Biochemist: The target is a regulatory protein from Pseudomonadota, possibly just one domain of it: MRYSPEALMAFVETVSCGSFSAAARRLRKSQSTISTAIAHLEADLGFSLFDRSSRQPVLTEEGKRVLSYVQAILSASDRLDEVALTLSGETEARLTFVLSDTLHPDSLEELMVAV

The starting antibody Fv, numbered sequentially along each chain: VH: EVHLVESGGGLVQPGRSLRLSCAASGFTDDTLSMHWVRQAPGKGLEWVSDIDVDDGNTGYADSVKGRFTVSRDNAKNSLYLQMNSLRGEDTAIYYCAKVGRGKRGSYSDAMDVWGQGTTVTVSS VL: DIQMTQSPILLSASVGDRVTITCRASQSVYLFLNWYQQRTNGSPRLLIYAASNLASGVPSRFSGSGSGTDFTLTINSLQPDDEADYYCQQAYRNHPLTFGAGTRLEIK

Here is the predicted structure of the unmutated complex.
Amino acid sequence: MRYSPEALMAFVETVSCGSFSAAARRLRKSQSTISTAIAHLEADLGFSLFDRSSRQPVLTEEGKRVLSYVQAILSASDRLDEVALTLSGETEARLTFVLSDTLHPDSLEELMVAV
Amino acid sequence: EVHLVESGGGLVQPGRSLRLSCAASGFTDDTLSMHWVRQAPGKGLEWVSDIDVDDGNTGYADSVKGRFTVSRDNAKNSLYLQMNSLRGEDTAIYYCAKVGRGKRGSYSDAMDVWGQGTTVTVSS
Amino acid sequence: DIQMTQSPILLSASVGDRVTITCRASQSVYLFLNWYQQRTNGSPRLLIYAASNLASGVPSRFSGSGSGTDFTLTINSLQPDDEADYYCQQAYRNHPLTFGAGTRLEIK
């Protein structure tokens, strides 16, 4: 993927918080890491996401237009993480039930429905 | 899975104090902030206060500033609300809620876990 | 402070209906708006975050849309268990955080 997940997160959190320093704190990164990640994202996109002429970062018109797309990418990543966690838990439960309940196959099917 | 349980509610006279507690259990490493939200009888939700888990910064609604103090005990995973100078309008169910750290930044300070609430009645 | 205005205050509908609830912010909150459901005698439950994303375990008949100041919660094919109060909440981090006054959805 052309855009780093960290840079996308830095962008959205900076919009939400209204400052680079607050976003850095929420993401447990340094402010310079956040600022650099956003600058790299702007370079990859070919335009600025924030107007830095004032003390607080302000979205550019381009930034406003891409915000929903960035949030959609991050939301999809969150759903993938949720599915992966569920599948990992089901794999462990399946192994446990096979070892302990091999004579009762219908119980395994009920547990597999949780996906 | 995170569970939140509030306690400390009760009947008190105006001008008195009460301390609410919220015990958190389960995985809390993804918690960004914890919140108090109240609901007066027959009314909607009103945000009261929050505290950031990492730096301890607090916020308060104007209606409670100077009277209420939120605090957190990291070792016990507990949130507290000290309520001083209680008034009739503070009568409500008080919910404890948490905001997840937002994996990938997709959460917009969404309160994704709520307790059952504890009732505070301030009556003269 | 950012004020959130919900409409309607009260909505009555039948099972199978499509209903919409609206929320207007007094200033732009971009996409940082959440929706909650609260059934009678229940705690609030997150439904939608960041305007349009379903929270975990929420049925797909719920959807959210909007940006800036105007937002909509839609329930397709209304079910009996959807009888509840619904609240929007702005999640733009300019304190204080604020909720709409709520919409009561009654099922006939």

All structures and effects on binding here are computed, not measured.

Predict the direction in which heavy R101→F/heavy G105→S/heavy S106→R/light Y92→R shifts affinity.

Structural biologist: Downward; predicted affinity drops. In CDR-H3, heavy R101 hydrogen-bonds to the backbone of target R26 and lies against target R28, whereas phenylalanine finds no stable partner. Heavy S105 gains hydrogen bonds to target D78, heavy R106 makes a backbone bond to target R26, and light R92 only grazes target S16. No single edit can be blamed.

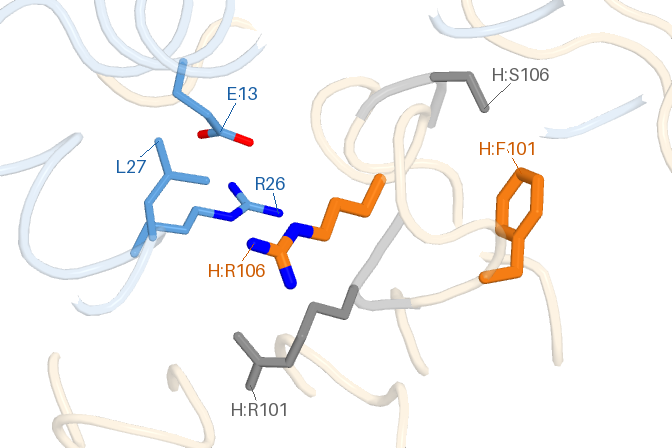
Heavy S106→R/heavy R101→F near target E13, R26 and L27, with the old binder overlaid on the new pose, old side chains gray, new ones orange and target residues blue. Dashes in these pictures mark polar contacts in a single prediction; the text counts only contacts that most of the models share.

Biochemist: Does binding rise after heavy K103→R/light L31→S/light F32→L/light R93→L?

Structural biologist: No, it is predicted to fall sharply. Heavy K103 only brushes target D78, but the others hold real contacts: light L31 against target S68 and Q71, light F32 against target V12, V15 and S16, and light R93 backbone to backbone with target S16. The variant has no reliable pose, so its contacts can't be read.

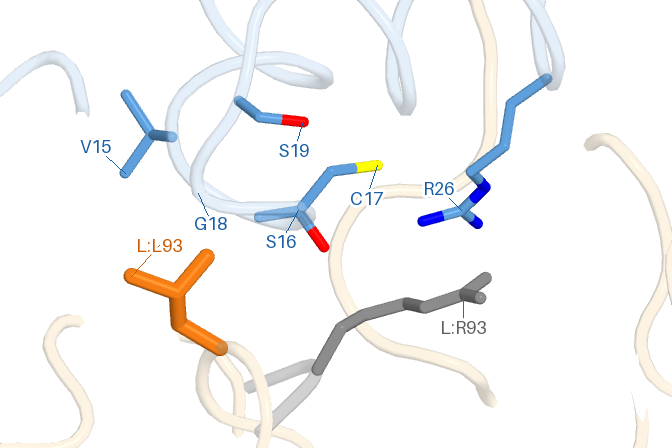
Light R93→L overlaid on the earlier design's pose, beside target V15, S16, G18 and R26.

Biochemist: Give me a call on light F32→M: keep, cut, or indifferent?

Structural biologist: Cut; predicted binding is far worse, and this edit alone leaves the pose uncertain. The ring of light F32, in CDR-L1, covers the largely nonpolar patch at target V12, V15 and S16. Methionine is hydrophobic too, so I infer that a flat, rigid ring matters here. That also fits the variant carrying leucine.

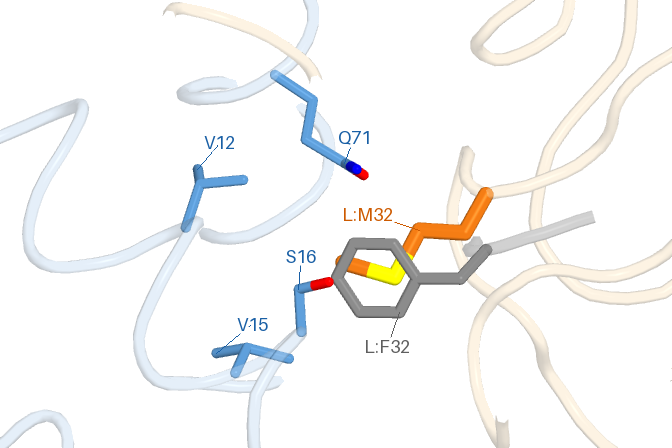
Light F32→M with target V12, V15, S16 and Q71.

Biochemist: Which way does heavy D109→G/light L31→T move affinity?

Structural biologist: Neither way; predicted affinity is about the same, so the starting design stays. Heavy G109, in CDR-H3, gives up the salt bridge to target R26. Light T31 trades packing on target S68 and Q71 for a hydrogen bond to Q71, and light F32 picks up target L67. Either the changes offset each other or neither matters much.

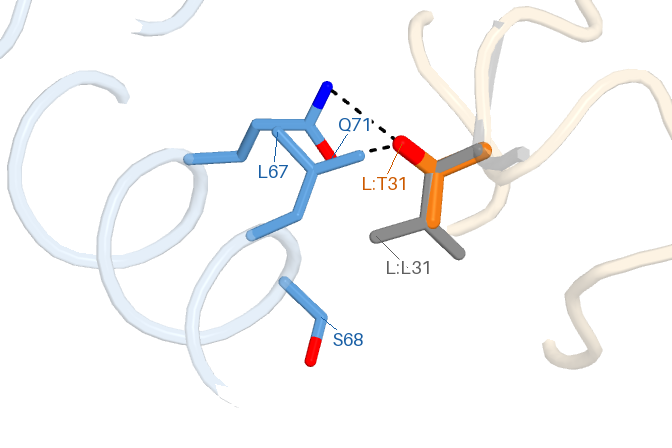
Light L31→T with target L67, S68 and Q71.

Biochemist: Determine whether binding rises after light L31→W.

Structural biologist: No, predicted binding falls. Tryptophan keeps target Q71 and reaches target V12 and L67, but leaves target S68. Extra hydrophobic contact isn't enough; perhaps the bulky ring competes with neighboring light F32, which also uses target V12.

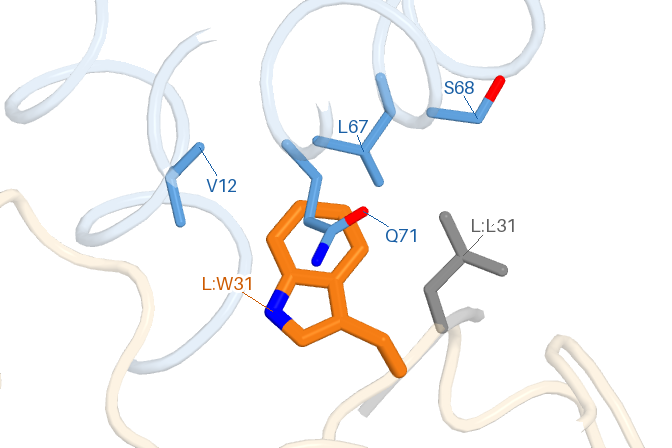
Light L31→W with target V12, L67, S68 and Q71.

Biochemist: Keep, cut, or indifferent on light Y49→F/light Y92→F?

Structural biologist: Cut; modelled binding worsens. Both edits remove a hydroxyl. Light 49, in the framework, loses its faint contact with target D78, while light 92, in CDR-L3, settles more firmly on target V15. A hydroxyl could suit that aspartate, but these small changes don't clearly explain the drop.

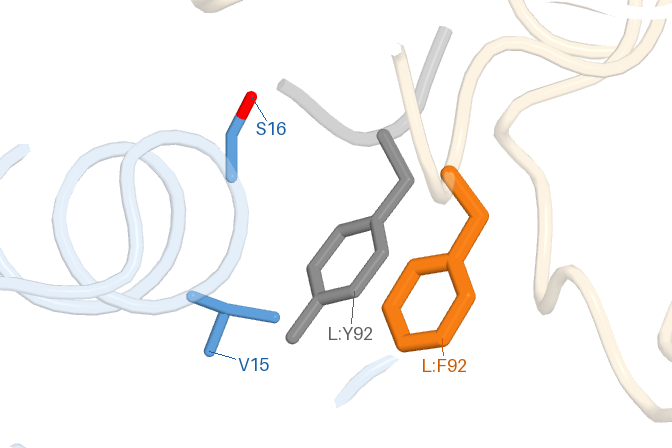
Light Y92→F with target V15 and S16.

Biochemist: Predict the shift in affinity for heavy G105→S/light L31→R.

Structural biologist: Upward; predicted affinity rises, making this the best design so far. Where glycine just grazes target L74, heavy S105 rests on it and bonds to target D78 through backbone and side chain. Light R31 keeps target S68 and Q71, adds target A72, and makes a backbone hydrogen bond with Q71. Its long, flexible chain plausibly suits this partly polar helix face.

Heavy K103 also gains a salt bridge to target E82, while the heavy D54 bridge to target R28 and the light R93 bond to target S16 disappear. The edits share the credit; heavy S105 also appeared in a variant that did worse, so context matters.

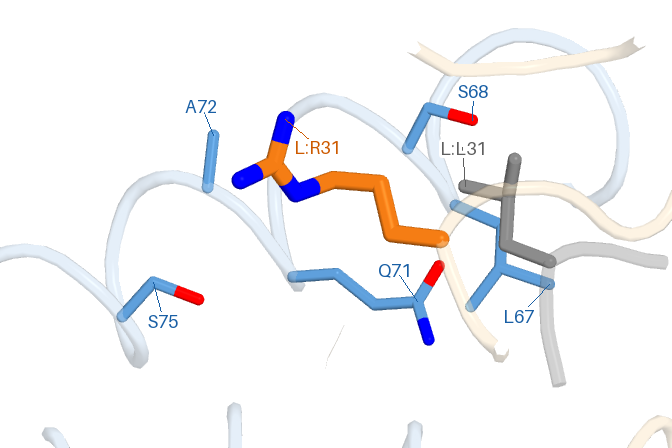
Light L31→R with target S68, Q71 and A72.

Biochemist: Does light Y30→F raise binding?

Structural biologist: No, predicted binding stays about flat, and tyrosine remains. Either ring at this CDR-L1 position lies against target K64 and L67, suggesting that the hydroxyl adds little.

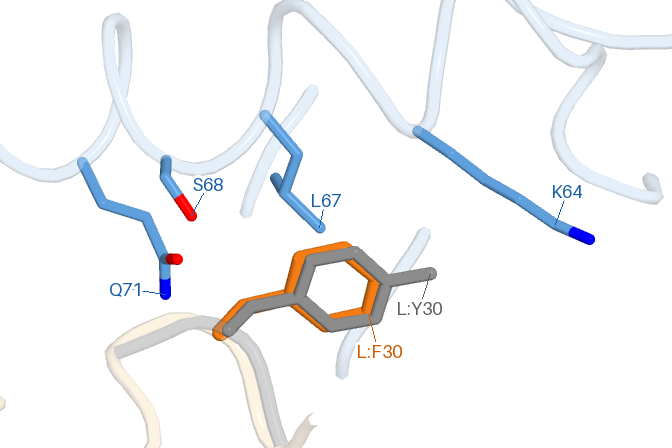
Light Y30→F with target K64 and L67.

Biochemist: Your call on heavy L32→F?

Structural biologist: Cut; computed binding worsens. Both side chains sit against target R26 from CDR-H1. With phenylalanine, light Y92 gains target V15, but heavy R101 loses its bond to the target R26 backbone and light Y49 loses one to target D78. The larger ring may nudge the binder away from those partners.

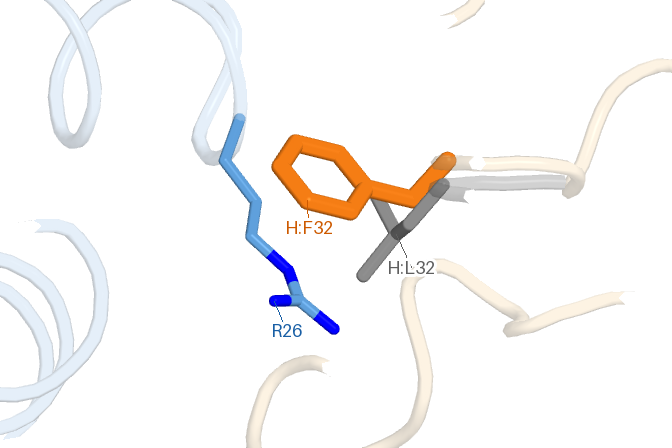
Heavy L32→F with target R26.

Biochemist: In which direction does light N53→F shift affinity?

Structural biologist: Steeply downward in the prediction. Light N53, in CDR-L2, hydrogen-bonds to both the side chain and backbone of target S75. Phenylalanine lies across target Q71, A72 and S75 but can't make those bonds. The pose moves, breaking the heavy K103 bridge to target E82 and the light R31 bond to target Q71. New contacts elsewhere apparently can't replace a small polar anchor.

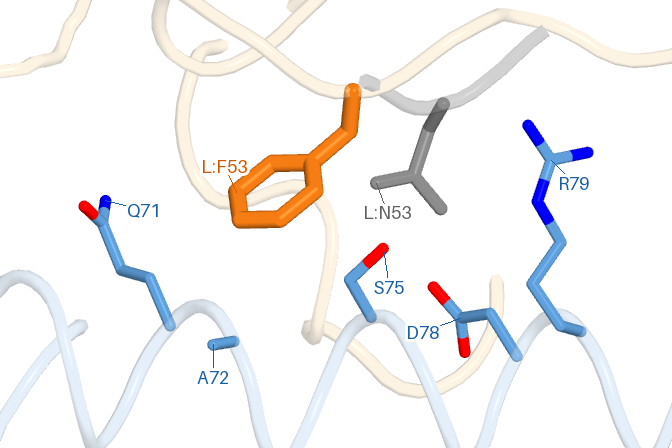
Light N53→F with target Q71, A72 and S75.

Biochemist: Is binding higher after light R93→P?

Structural biologist: No, it is predicted to fall. By now light R93, in CDR-L3, only skims target V15, S16 and G18. Proline sits more closely on V15 and S16, but light F32 loses target V12. Stiffening this loop may disturb that more valuable contact.

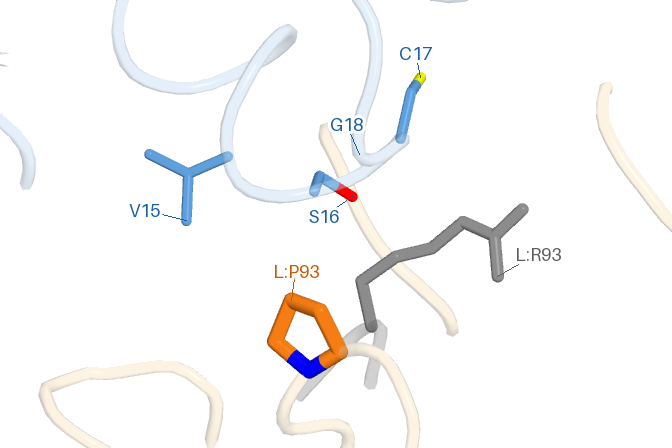
Light R93→P with target V15, S16 and G18.

Biochemist: Give me a call on heavy D52→E/heavy Y107→R/light Y30→I/light R93→F.

Structural biologist: Cut; predicted binding is far worse, with no dependable pose. The edits alter the heavy D52 salt bridge to target R26, the heavy Y107 packing on target M9, E13 and L27, the light Y30 ring on target K64 and L67, and the weak contacts of light R93. Their effects can't be separated.

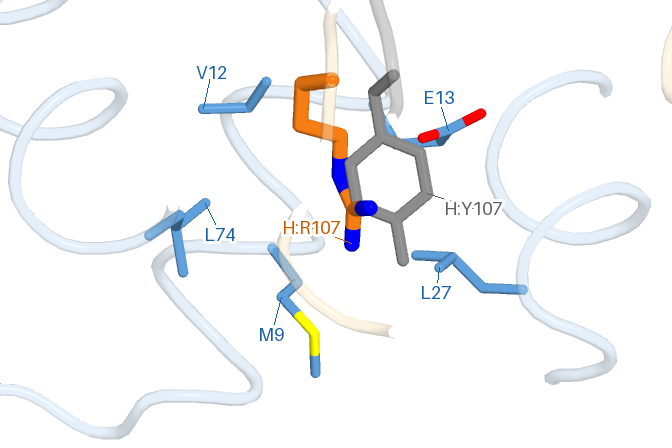
Heavy Y107→R with target M9, E13 and L27.

Biochemist: Predict how light A50→L shifts affinity.

Structural biologist: Downward; expected affinity drops a long way. Light A50, in CDR-L2, just reaches target S75, and leucine manages only a glancing contact with target Q71. Meanwhile heavy R104 loses target M9 and D78, and heavy S105 loses target L74. A small residue probably lets the helix come close enough for CDR-H3 to engage.

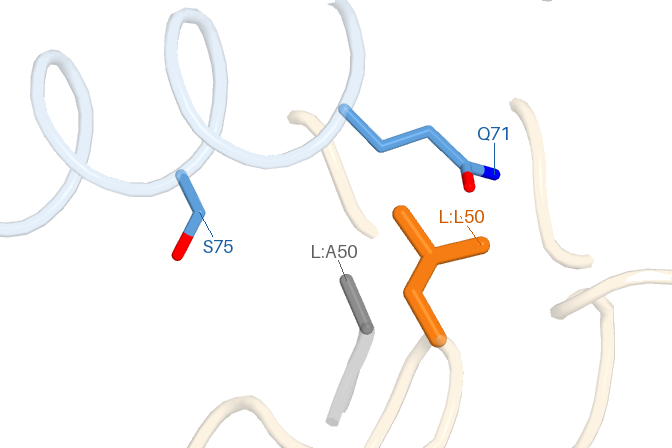
Light A50→L with target Q71 and S75.

Biochemist: Determine whether binding rises after heavy D54→Y/heavy D109→H/light Y30→F/light A91→S.

Structural biologist: Yes, predicted binding rises, and this becomes the best design so far. Heavy H109 replaces the salt bridge to target R26 with hydrogen bonds to both target S16 and R26. Heavy 54 still only brushes target R25, light F30 keeps target K64 and L67, and light 91 has no stable contact either way.

Heavy S106 also engages target L74, S75 and D78, while heavy R101 loses its bond to target R26 but escapes the like charge of target R28. The heavy K103 bridge to target E82 goes too. Histidine makes the clearest direct change, but no variant isolates it.

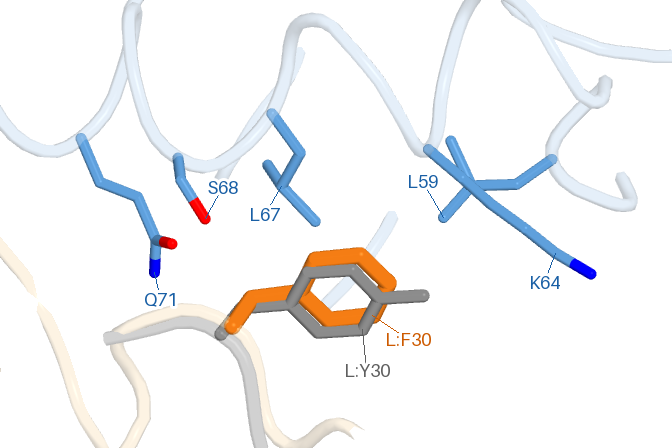
Light Y30→F with target L59, K64 and L67.

Biochemist: Keep, cut, or indifferent on heavy Y107→A?

Structural biologist: Keep; predicted binding improves, giving a new best design so far. The tyrosine lies on target E13 and S16 and hydrogen-bonds to target R26, whereas alanine tucks against target V12 and E13. Heavy S106 exchanges its contacts with target L74 and S75 for another bond to target D78, and heavy D55 packs against target R25. Less bulk may let CDR-H3 seat better, consistent with the poor showing of the variant carrying arginine here.

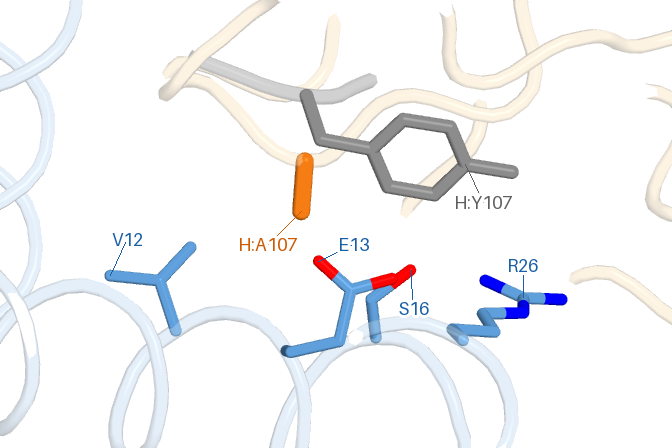
Heavy Y107→A with target V12, E13, S16 and R26.

Biochemist: Which way does light Y49→Q/light S52→D move affinity?

Structural biologist: Downward; predicted affinity drops. Glutamine loses the hydrogen bond from light Y49 to target D78. Light 52, in CDR-L2, switches its bond from target R79 to target S75, and light N53 loses part of its hold on S75. Aspartate forms no salt bridge with target R79 and may instead compete with that asparagine, though either edit could be responsible.

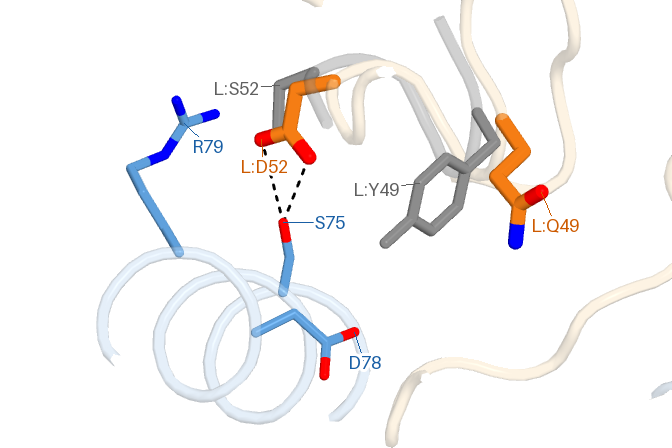
Light S52→D/light Y49→Q with target S75, D78 and R79.

Biochemist: Does binding rise after heavy S105→G?

Structural biologist: No, predicted binding falls, so serine stays. Glycine abandons target L74 and D78 and merely grazes target M9 and E13. Heavy S106 loses its backbone bond to target D78, and heavy A107 leaves target V12 and E13; a new salt bridge from heavy D30 to target R28 doesn't compensate. This isolates the serine's value in this design, probably in holding CDR-H3 in shape.

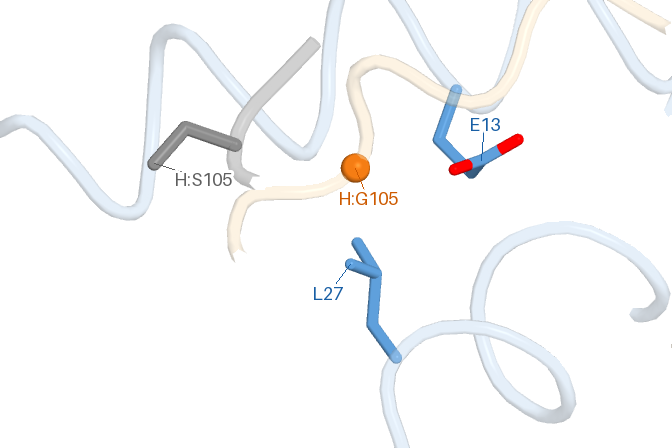
Heavy S105→G near target E13 and L27, with the old binder overlaid on the new pose.

Biochemist: Which design is best overall, and what does this target want?

Structural biologist: The one carrying heavy D54→Y/G105→S/Y107→A/D109→H and light Y30→F/L31→R/A91→S. It is predicted to bind far better than the start, with a confidently modelled interface: VH: EVHLVESGGGLVQPGRSLRLSCAASGFTDDTLSMHWVRQAPGKGLEWVSDIDVYDGNTGYADSVKGRFTVSRDNAKNSLYLQMNSLRGEDTAIYYCAKVGRGKRSSASHAMDVWGQGTTVTVSS VL: DIQMTQSPILLSASVGDRVTITCRASQSVFRFLNWYQQRTNGSPRLLIYAASNLASGVPSRFSGSGSGTDFTLTINSLQPDDEADYYCQQSYRNHPLTFGAGTRLEIK

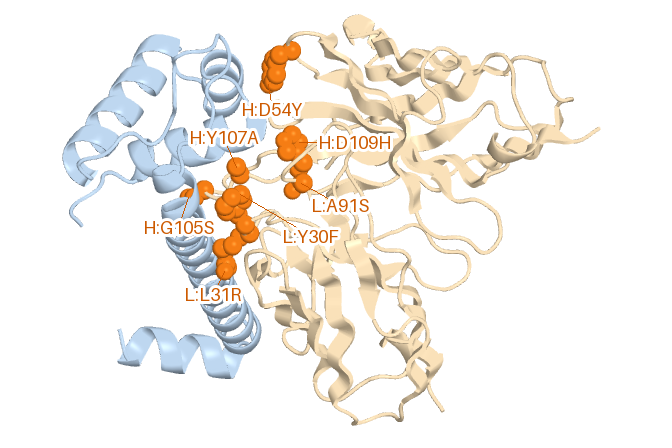
The whole final complex, with the target pale blue, the binder pale orange and side chains that differ from the start as orange spheres.

The predictions favor aromatic rings on the target's nonpolar patches: light F32 over target V12 and V15, and phenylalanine or tyrosine at light 30 against target K64 and L67. Along the helix from target S68 to R79, they favor polar partners: light R31 at target Q71, light N53 at S75, light S52 at R79, and light Y49 with heavy S105 and S106 around D78. On the target's basic patch, heavy L32 and H109 meet R26, and heavy D55 pairs with R25.

They also favor alanine at light 50 and heavy 107. Avoid extra bulk there or at heavy 32, tryptophan at light 31, proline at light 93 and glycine at heavy 105. Above all, the predictions argue for leaving light F32, A50 and N53 intact, since changing any one alone carries a large modelled cost.